The target was a DUF306 domain-containing protein from Flavobacteriales, and the sequence used may represent only one domain of it.

Target sequence: MKTKYIILIVLFTGLMLSCGSTKTAINPDDKFLGDWSLIAQSTPQGDVPITMTITKNKVGGFAGSLSSMMGDFAMRNLILKAGVISCDFDVQGAIFEFKGVFSNDEFKGETLGPGQSYITNGKRKVD

The binder was a helical minibinder of 67 residues, which began as: SLSGKEIIRLRMEEETKAMIRYAAKRLREAEERAKNGEGGEAVKEEIKMLEEEINALLSFLHYLIKQ

The two are predicted to dock like this:
């Protein structure tokens, strides 16, 4: 009888320690939070400057936006993991996709519009 | 106060946005038909033309906003 309670306590303690450790972990992709200055190259509108903003949402996941002269667009279906980002966004009903990779303070990616893709590169915005 | 020229530009911006919304809706519908194996070569041509129309309208909207 006493052995059953010891096993139960050890198991419960182990689970609580695991939960605590998970709660204190820093997400390695948090280093990409902030503002990024990008250019979508050779679009039908020429070279288009884009400000990419990556933030944390209330549940600890990532959120973001892409801002240009054409407007401010929320990133939808955003995935950011291991320095690789992908999302889509809506421009006046036309669906665009966006993806790329971070390397230190540089970004290399692409923006996919209707029927075409555009090289979209840049770097962390300097204040 | 807005000039007559500025009022015309703003109307053209709204009309252009409406045209983009309509073309994008038609594109989504054509893509769904193609995904379902409908329309053959004709639906592929429709998709290409709608994509070109949307790109042209976005370029025109950009021009209007830049003014």
């Amino acid at each position: 009888m006493k052995t059953k309670y010891i096993i139960l306590i050890v198991l419960f303690t182990g689970l609580m320690l695991s939960c605590g450790s998970t709660k204190t972990a820093i997400n390695p992709d948090d280093k990409f939070l902030g503002d990024w200055s990008l250019i979508a190259q050779s679009t039908p509108q020429g070279d288009v400057p884009i400000t990419m903003t990556i933030t944390k949402n209330k549940v600890g996941g990532f959120a973001g936006s892409l801002s240009s002269m054409m407007g401010d667009f929320a990133m939808r279906n955003l995935i950011l993991k291991a320095g690789v980002i992908s999302c889509d966004f809506d421009v006046q009903g036309a669906i665009f996709e966006f993806k790329g990779v971070f390397s230190n303070d540089e970004f290399k990616g692409e923006t996919l519009g209707p029927g075409q893709s555009y090289i979209t590169n840049g770097k962390r915005k300097v204040d | 106060s807005l000039s007559g020229k500025e009022i015309i530009r703003l109307r053209m911006e709204e009309e252009t946005k409406a045209m983009i919304r309509y073309a994008a809706k038609r594109l989504r519908e054509a893509e769904e038909r193609a995904k379902n194996g409908e329309g053959g070569e004709a639906v592929k041509e429709e998709i290409k033309m709608l994509e070109e129309e949307i790109n042209a309208l976005l370029s025109f909207l950009h021009y209007l906003i830049k003014q």

The site on the target combined strand residues (Val91, Ala94, Phe96, Gln116 and Tyr118) with loop residues (Pro44, Gln45, Met69, Met70, Gln92, Gly93, Pro114 and Gly115). All structures and binding outcomes described here were predicted by computer, and none was measured.

At the start, the binder's first helix laid Lys17 and Ile20 against target Gln92 and Ala24 against target Gly93 and Ala94, while its Arg28 hydrogen-bonded to the Gly93 backbone. The second helix ran from target Pro114, past Phe96, to Gln45, Met69 and Met70. In each round, a script made substitutions in the parent sequence, meaning the best design so far, and the variant was compared with that parent.

Round 1 changed binder Glu13 to Met. The variant probably bound more strongly, according to the prediction, and became the parent sequence. Neither residue at this first-helix position kept a steady contact with the target, so the contacts did not explain the gain.

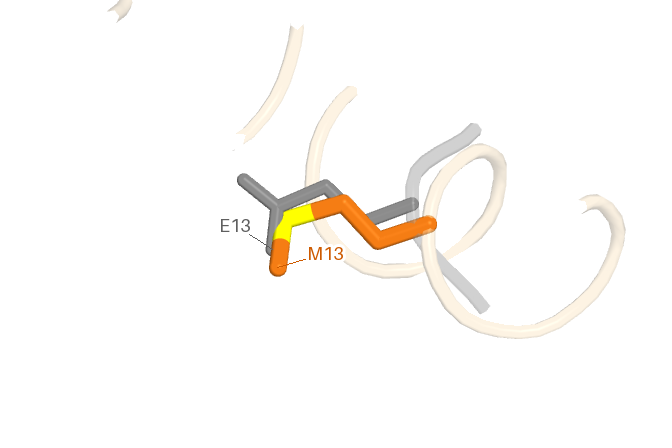
Glu13 to Met, with the old side chain in gray and the new one in orange; target residues, blue in close-ups, were too distant to be drawn here. Here and below, any dashes link polar atoms that lie close in one sampled model; a bond that most other predictions lack is treated as absent in the text.

Round 2 changed binder Leu61 to Trp, in the second helix. The substitution was predicted to be strongly affinity-lowering and was dropped. Leucine had rested against target Met70, whereas the variant could not be placed on the target with confidence. The much larger indole ring may have lacked room among the neighbors it had in this parent.

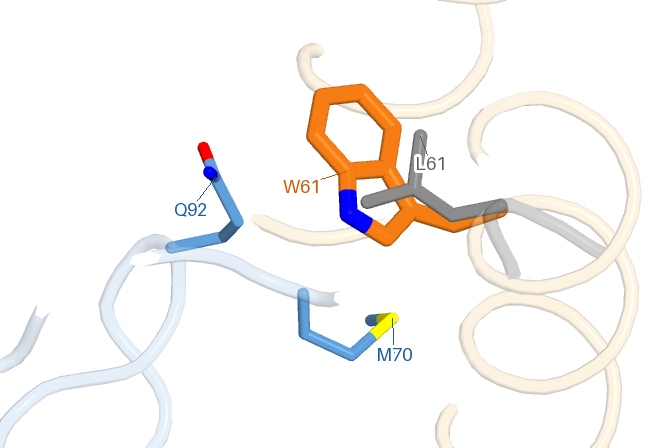
Leu61 to Trp, overlaid on the parent's pose, with target Met70 and Gln92.

Round 3 changed binder Ala24 to Leu. Had this been adopted, the target would have been held far more weakly, by the model's estimate. Alanine had fitted against target Gly93 and Ala94, and no reliable arrangement emerged with leucine. A methyl group lets a helix approach such small residues closely, and a bulkier side chain plausibly pushed the surfaces apart.

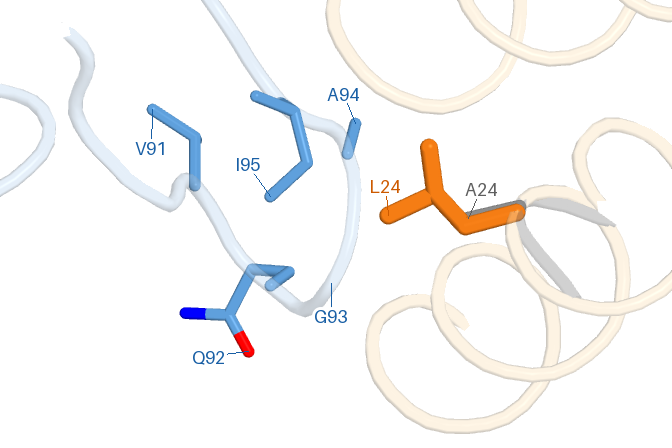
Ala24 to Leu, overlaid on the parent's pose, with target Val91 through Ile95.

Round 4 changed binder Lys17 to Glu. Following this substitution, the modelled complex was far less stable, and lysine stayed. Lys17 had lain against target Gln92, but the variant's binding position was uncertain. Glutamate both shortened the side chain and reversed its charge, and either change could have been responsible.

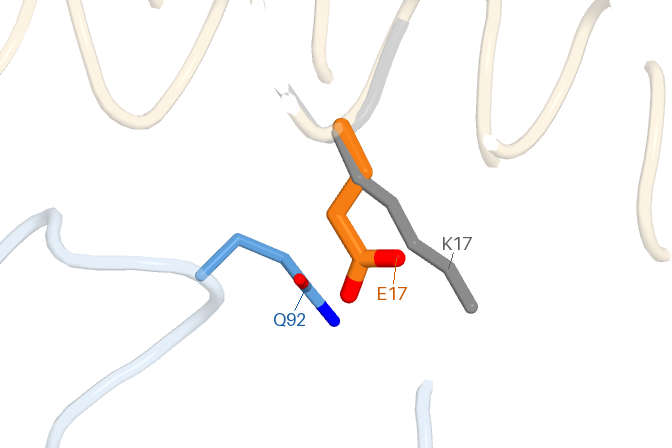
Lys17 to Glu, overlaid on the parent's pose, with target Gln92.

Round 5 changed binder Ile20 to Leu. With this applied, predicted binding was greatly reduced, so the parent sequence stood. Isoleucine had also leaned on target Gln92, and the leucine variant had no dependable fit. The two residues have the same size and similar hydrophobicity but branch at different carbons, which suggested that exact shape mattered here.

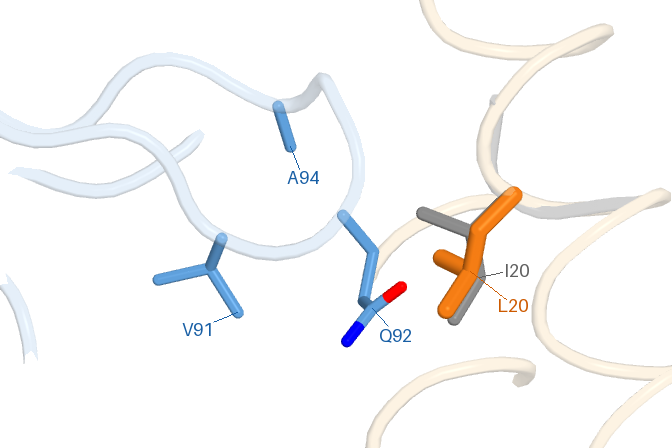
Ile20 to Leu, overlaid on the parent's pose, with target Val91, Gln92 and Ala94.

Round 6 changed binder Ile65 to Tyr, near the end of the second helix. The variant was expected to bind about as strongly as the parent and was not carried forward. Tyrosine covered target Met69 and Met70, just as isoleucine had. These flexible methionines apparently accommodated an aromatic ring without benefiting from it.

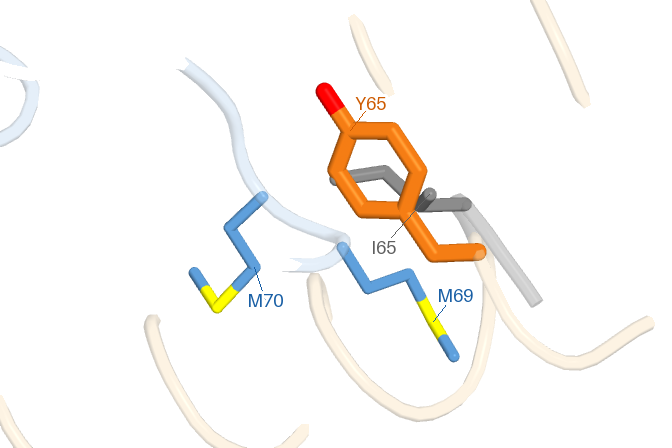
Ile65 to Tyr, with target Met69 and Met70.

Round 7 changed binder Glu51 to Gln and Ile65 to Thr. The pair was computed to be roughly affinity-preserving, and the parent sequence was retained. Gln51 kept glutamate's contacts with target Pro114 and Gly115, while the smaller Thr65 touched target Met69 but no longer Met70. Neither the charge at 51 nor the bulk at 65 seemed essential, although opposing effects could have cancelled.

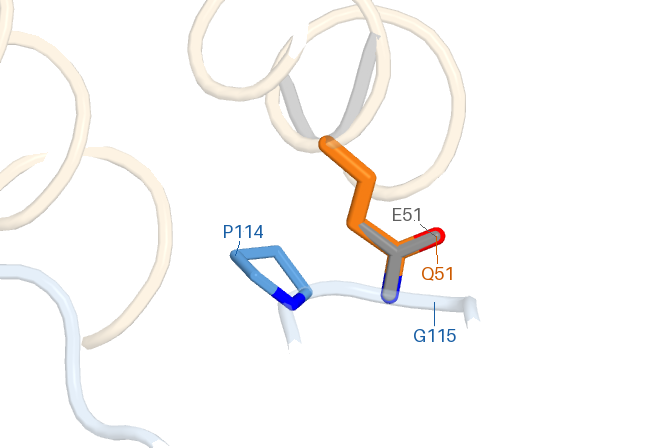
Glu51 to Gln, with target Pro114 and Gly115.

Round 8 changed binder Asn55 to Ser. Adopting it was predicted to loosen the hold on the target, so asparagine stayed. Asn55 had hydrogen-bonded from the second helix to the backbone of target Pro114, and the shorter serine bonded to target Gln116 instead. The hydrogen bond to target Gln45 also passed from binder Ser59 to His62. The new bonds apparently did not make up for the old, perhaps because a backbone partner fixes a helix more firmly than a mobile side chain does.

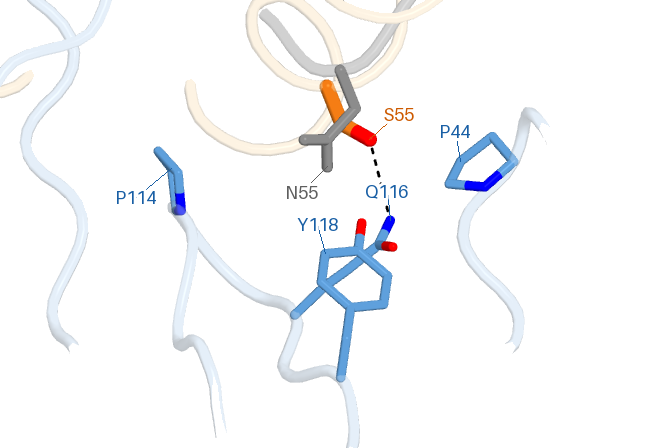
Asn55 to Ser, with target Pro44, Pro114, Gln116 and Tyr118.

Round 9 changed binder Leu58 to Gln. The computed complex was much less stable afterward, and the variant was discarded. Leucine, midway along the second helix's binding face, had sat against target Phe96, and no trustworthy placement was found with glutamine. A polar amide on this hydrophobic patch would probably have shed its water without finding new hydrogen-bond partners.

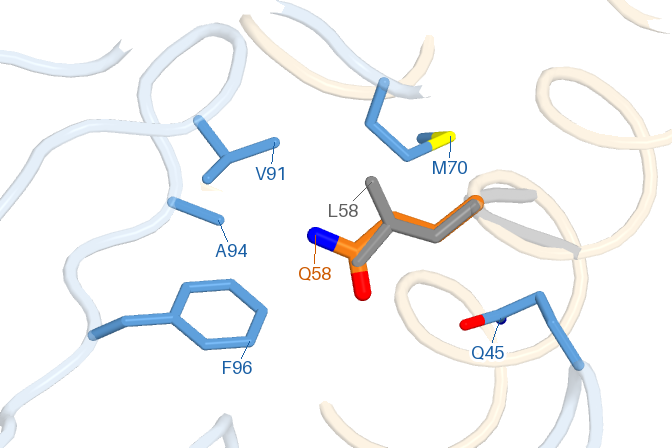
Leu58 to Gln, overlaid on the parent's pose, with target Gln45, Met70, Val91, Ala94 and Phe96.

Round 10 changed binder Leu61 to Trp and His62 to Val. With both applied, predicted binding was enhanced, and the variant became the parent sequence. Trp61 kept leucine's contact with target Met70 and extended to Val91 and Gln92. Val62 stayed against target Gln45 and Met70 but gave up histidine's contact with Met69. Elsewhere, binder Arg21 gained a hydrogen bond to target Gln92, and binder Lys66 gained one to the backbone of target Gln45. Binder Glu51 lost touch with target Gly115, as did binder Ile54 with target Pro114.

The same tryptophan had fared badly alone in round 2, so its effect depended on position 62. The smaller valine may have let the interface settle around the indole ring. Valine was never tried alone, which left its independent contribution unknown.

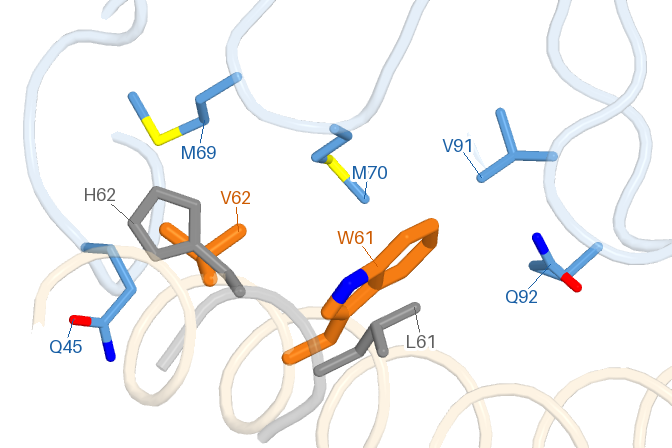
Leu61 to Trp and His62 to Val, with target Gln45, Met69, Met70, Val91 and Gln92.

Round 11 changed binder Glu51 to Asp and Leu58 to Met. The variant was predicted to bind far less strongly and was set aside. In the parent, Glu51 had touched target Pro114 and Leu58 had touched target Phe96, but the variant's interface could not be modelled reliably. This round alone could not assign the loss to either substitution.

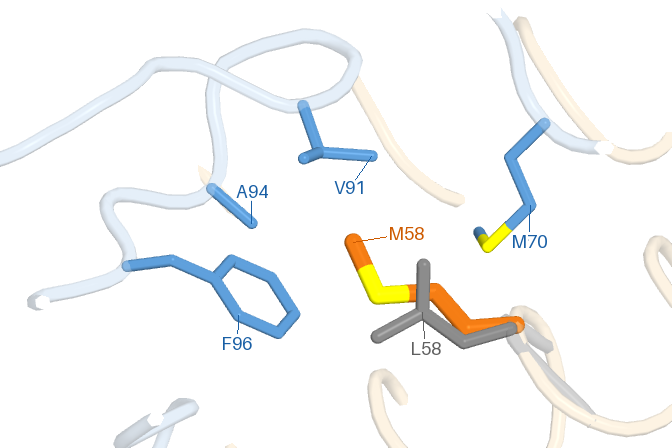
Leu58 to Met, overlaid on the parent's pose, with target Met70, Val91, Ala94 and Phe96.

Round 12 changed binder Leu58 to Met by itself. It was computed to be affinity-enhancing and entered the parent sequence. Methionine kept the contact with target Phe96 and added Met70 and Val91, while binder Glu51 regained target Gly115. The longer, unbranched side chain probably followed this hydrophobic surface better. The result also pointed to Asp51 as the liability in round 11, at least alongside Met58. Aspartate is one carbon shorter than glutamate or glutamine and may have fallen short of the target's Pro114 loop.

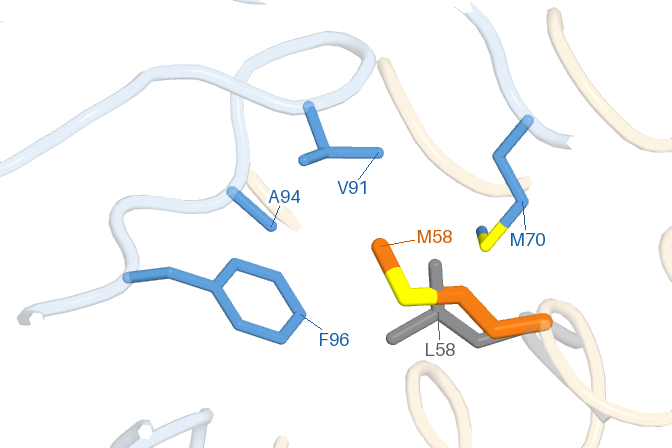
Leu58 to Met, with target Met70, Val91, Ala94 and Phe96.

Round 13 changed binder Met58 to Arg. Had it been kept, the predicted hold on the target would have been far weaker. Methionine had bridged target Met70, Val91 and Phe96, whereas arginine yielded no convincing bound arrangement. As with glutamine earlier, the likely cost was burying a polar group, this time a charged one, among nonpolar side chains.

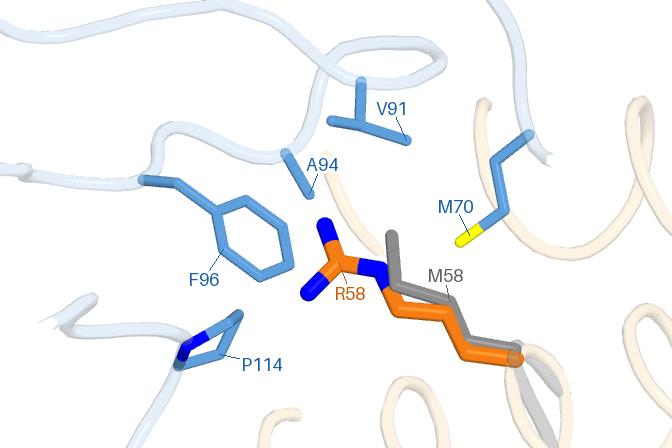
Met58 to Arg, overlaid on the parent's pose, with target Met70, Val91, Ala94, Phe96 and Pro114.

Round 14 changed binder Asn55 to Asp. Following the substitution, the modelled complex was less stable, and the parent sequence was unchanged. Aspartate rested against target Gln116 and lost the hydrogen bond to the Pro114 backbone. Asparagine's amide can donate a hydrogen bond to a backbone carbonyl, which a carboxylate cannot. Together with the serine result, this suggested that the particular bond mattered.

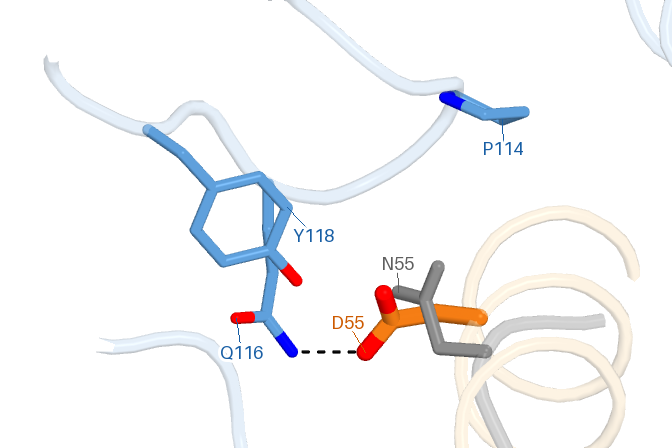
Asn55 to Asp, with target Pro114, Gln116 and Tyr118.

Round 15 changed binder Arg21 to Asn, in the first helix. With this in place, expected binding was sharply reduced, so arginine remained. Arg21 had both lain along target Gln92 and hydrogen-bonded to it, and the variant could not be positioned with any certainty. Asparagine can also form hydrogen bonds but probably lacked the reach.

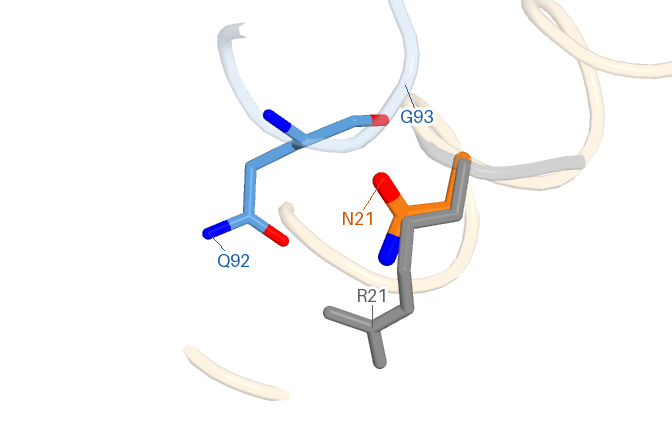
Arg21 to Asn, overlaid on the parent's pose, with target Gln92 and Gly93.

Round 16 changed binder Met58 to Phe and Ile65 to Lys. The variant bound far less strongly in the prediction and was not kept. Phe58 retained methionine's contacts and added target Ala94, while Lys65 exchanged the packing against target Met69 and Met70 for a hydrogen bond to the Met69 backbone. Binder Asn55 picked up target Pro44, but binder Trp61, Val62 and Lys66 parted from target Val91, Met70 and Met69, respectively. The rigid ring may have displaced its neighbors, or the charged lysine may have suited the methionines poorly, and the two effects could not be separated.

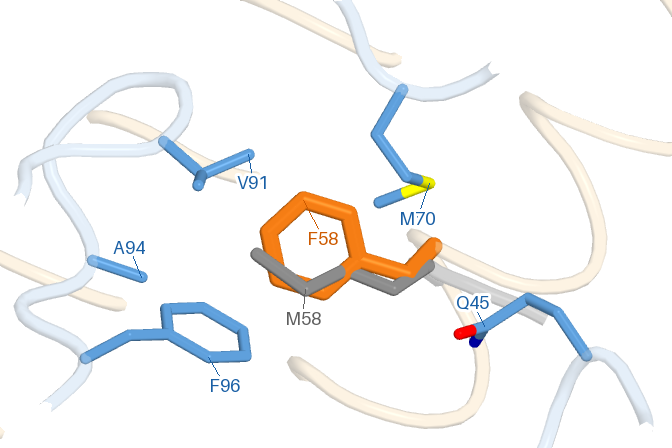
Met58 to Phe, with target Gln45, Met70, Val91, Ala94 and Phe96.

The best design overall came from round 12 and was predicted to bind far better than the starting design. It carried Glu13 to Met, Leu58 to Met, Leu61 to Trp and His62 to Val.

Final sequence: SLSGKEIIRLRMMEETKAMIRYAAKRLREAEERAKNGEGGEAVKEEIKMLEEEINALMSFWVYLIKQ

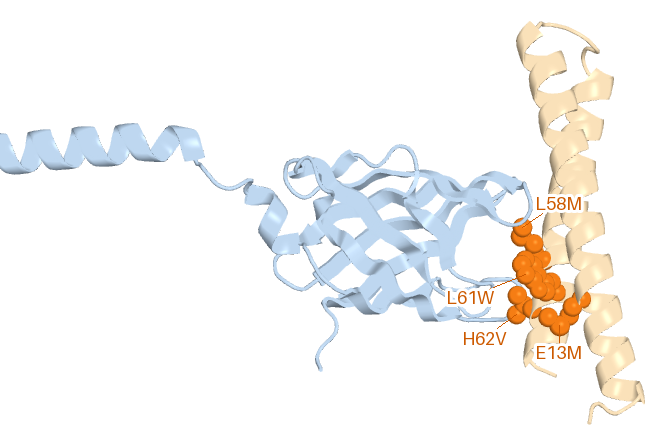
The whole final complex, with the target in pale blue, the binder in pale orange and the side chains that differed from the start as orange spheres.

Against this target, the predictions favored a closely fitted hydrophobic center on the binder's second helix, covering target Met70, Val91 and Phe96. Position 58 did best with a flexible methionine, and 61 with tryptophan provided that valine sat at 62. Around that center, they favored Asn55 as a hydrogen-bond donor to the target's Pro114 backbone and a side chain of glutamate's length at 51. Position 65 was more tolerant, accepting tyrosine or, alongside Gln51, threonine. On the first helix, they favored the long Lys17 and Arg21 and the beta-branched Ile20 around target Gln92, with a small Ala24 facing target Gly93 and Ala94. Binder Met13 helped without a steady contact, and Arg28 kept its backbone hydrogen bond but was never varied.

The predictions argued against polar or charged residues at binder position 58, bulk at 24, altered branching at 20, glutamate at 17, shorter side chains at 21 or 51, and serine or aspartate at 55. They also disfavored Trp61 beside His62, and Phe58 combined with Lys65.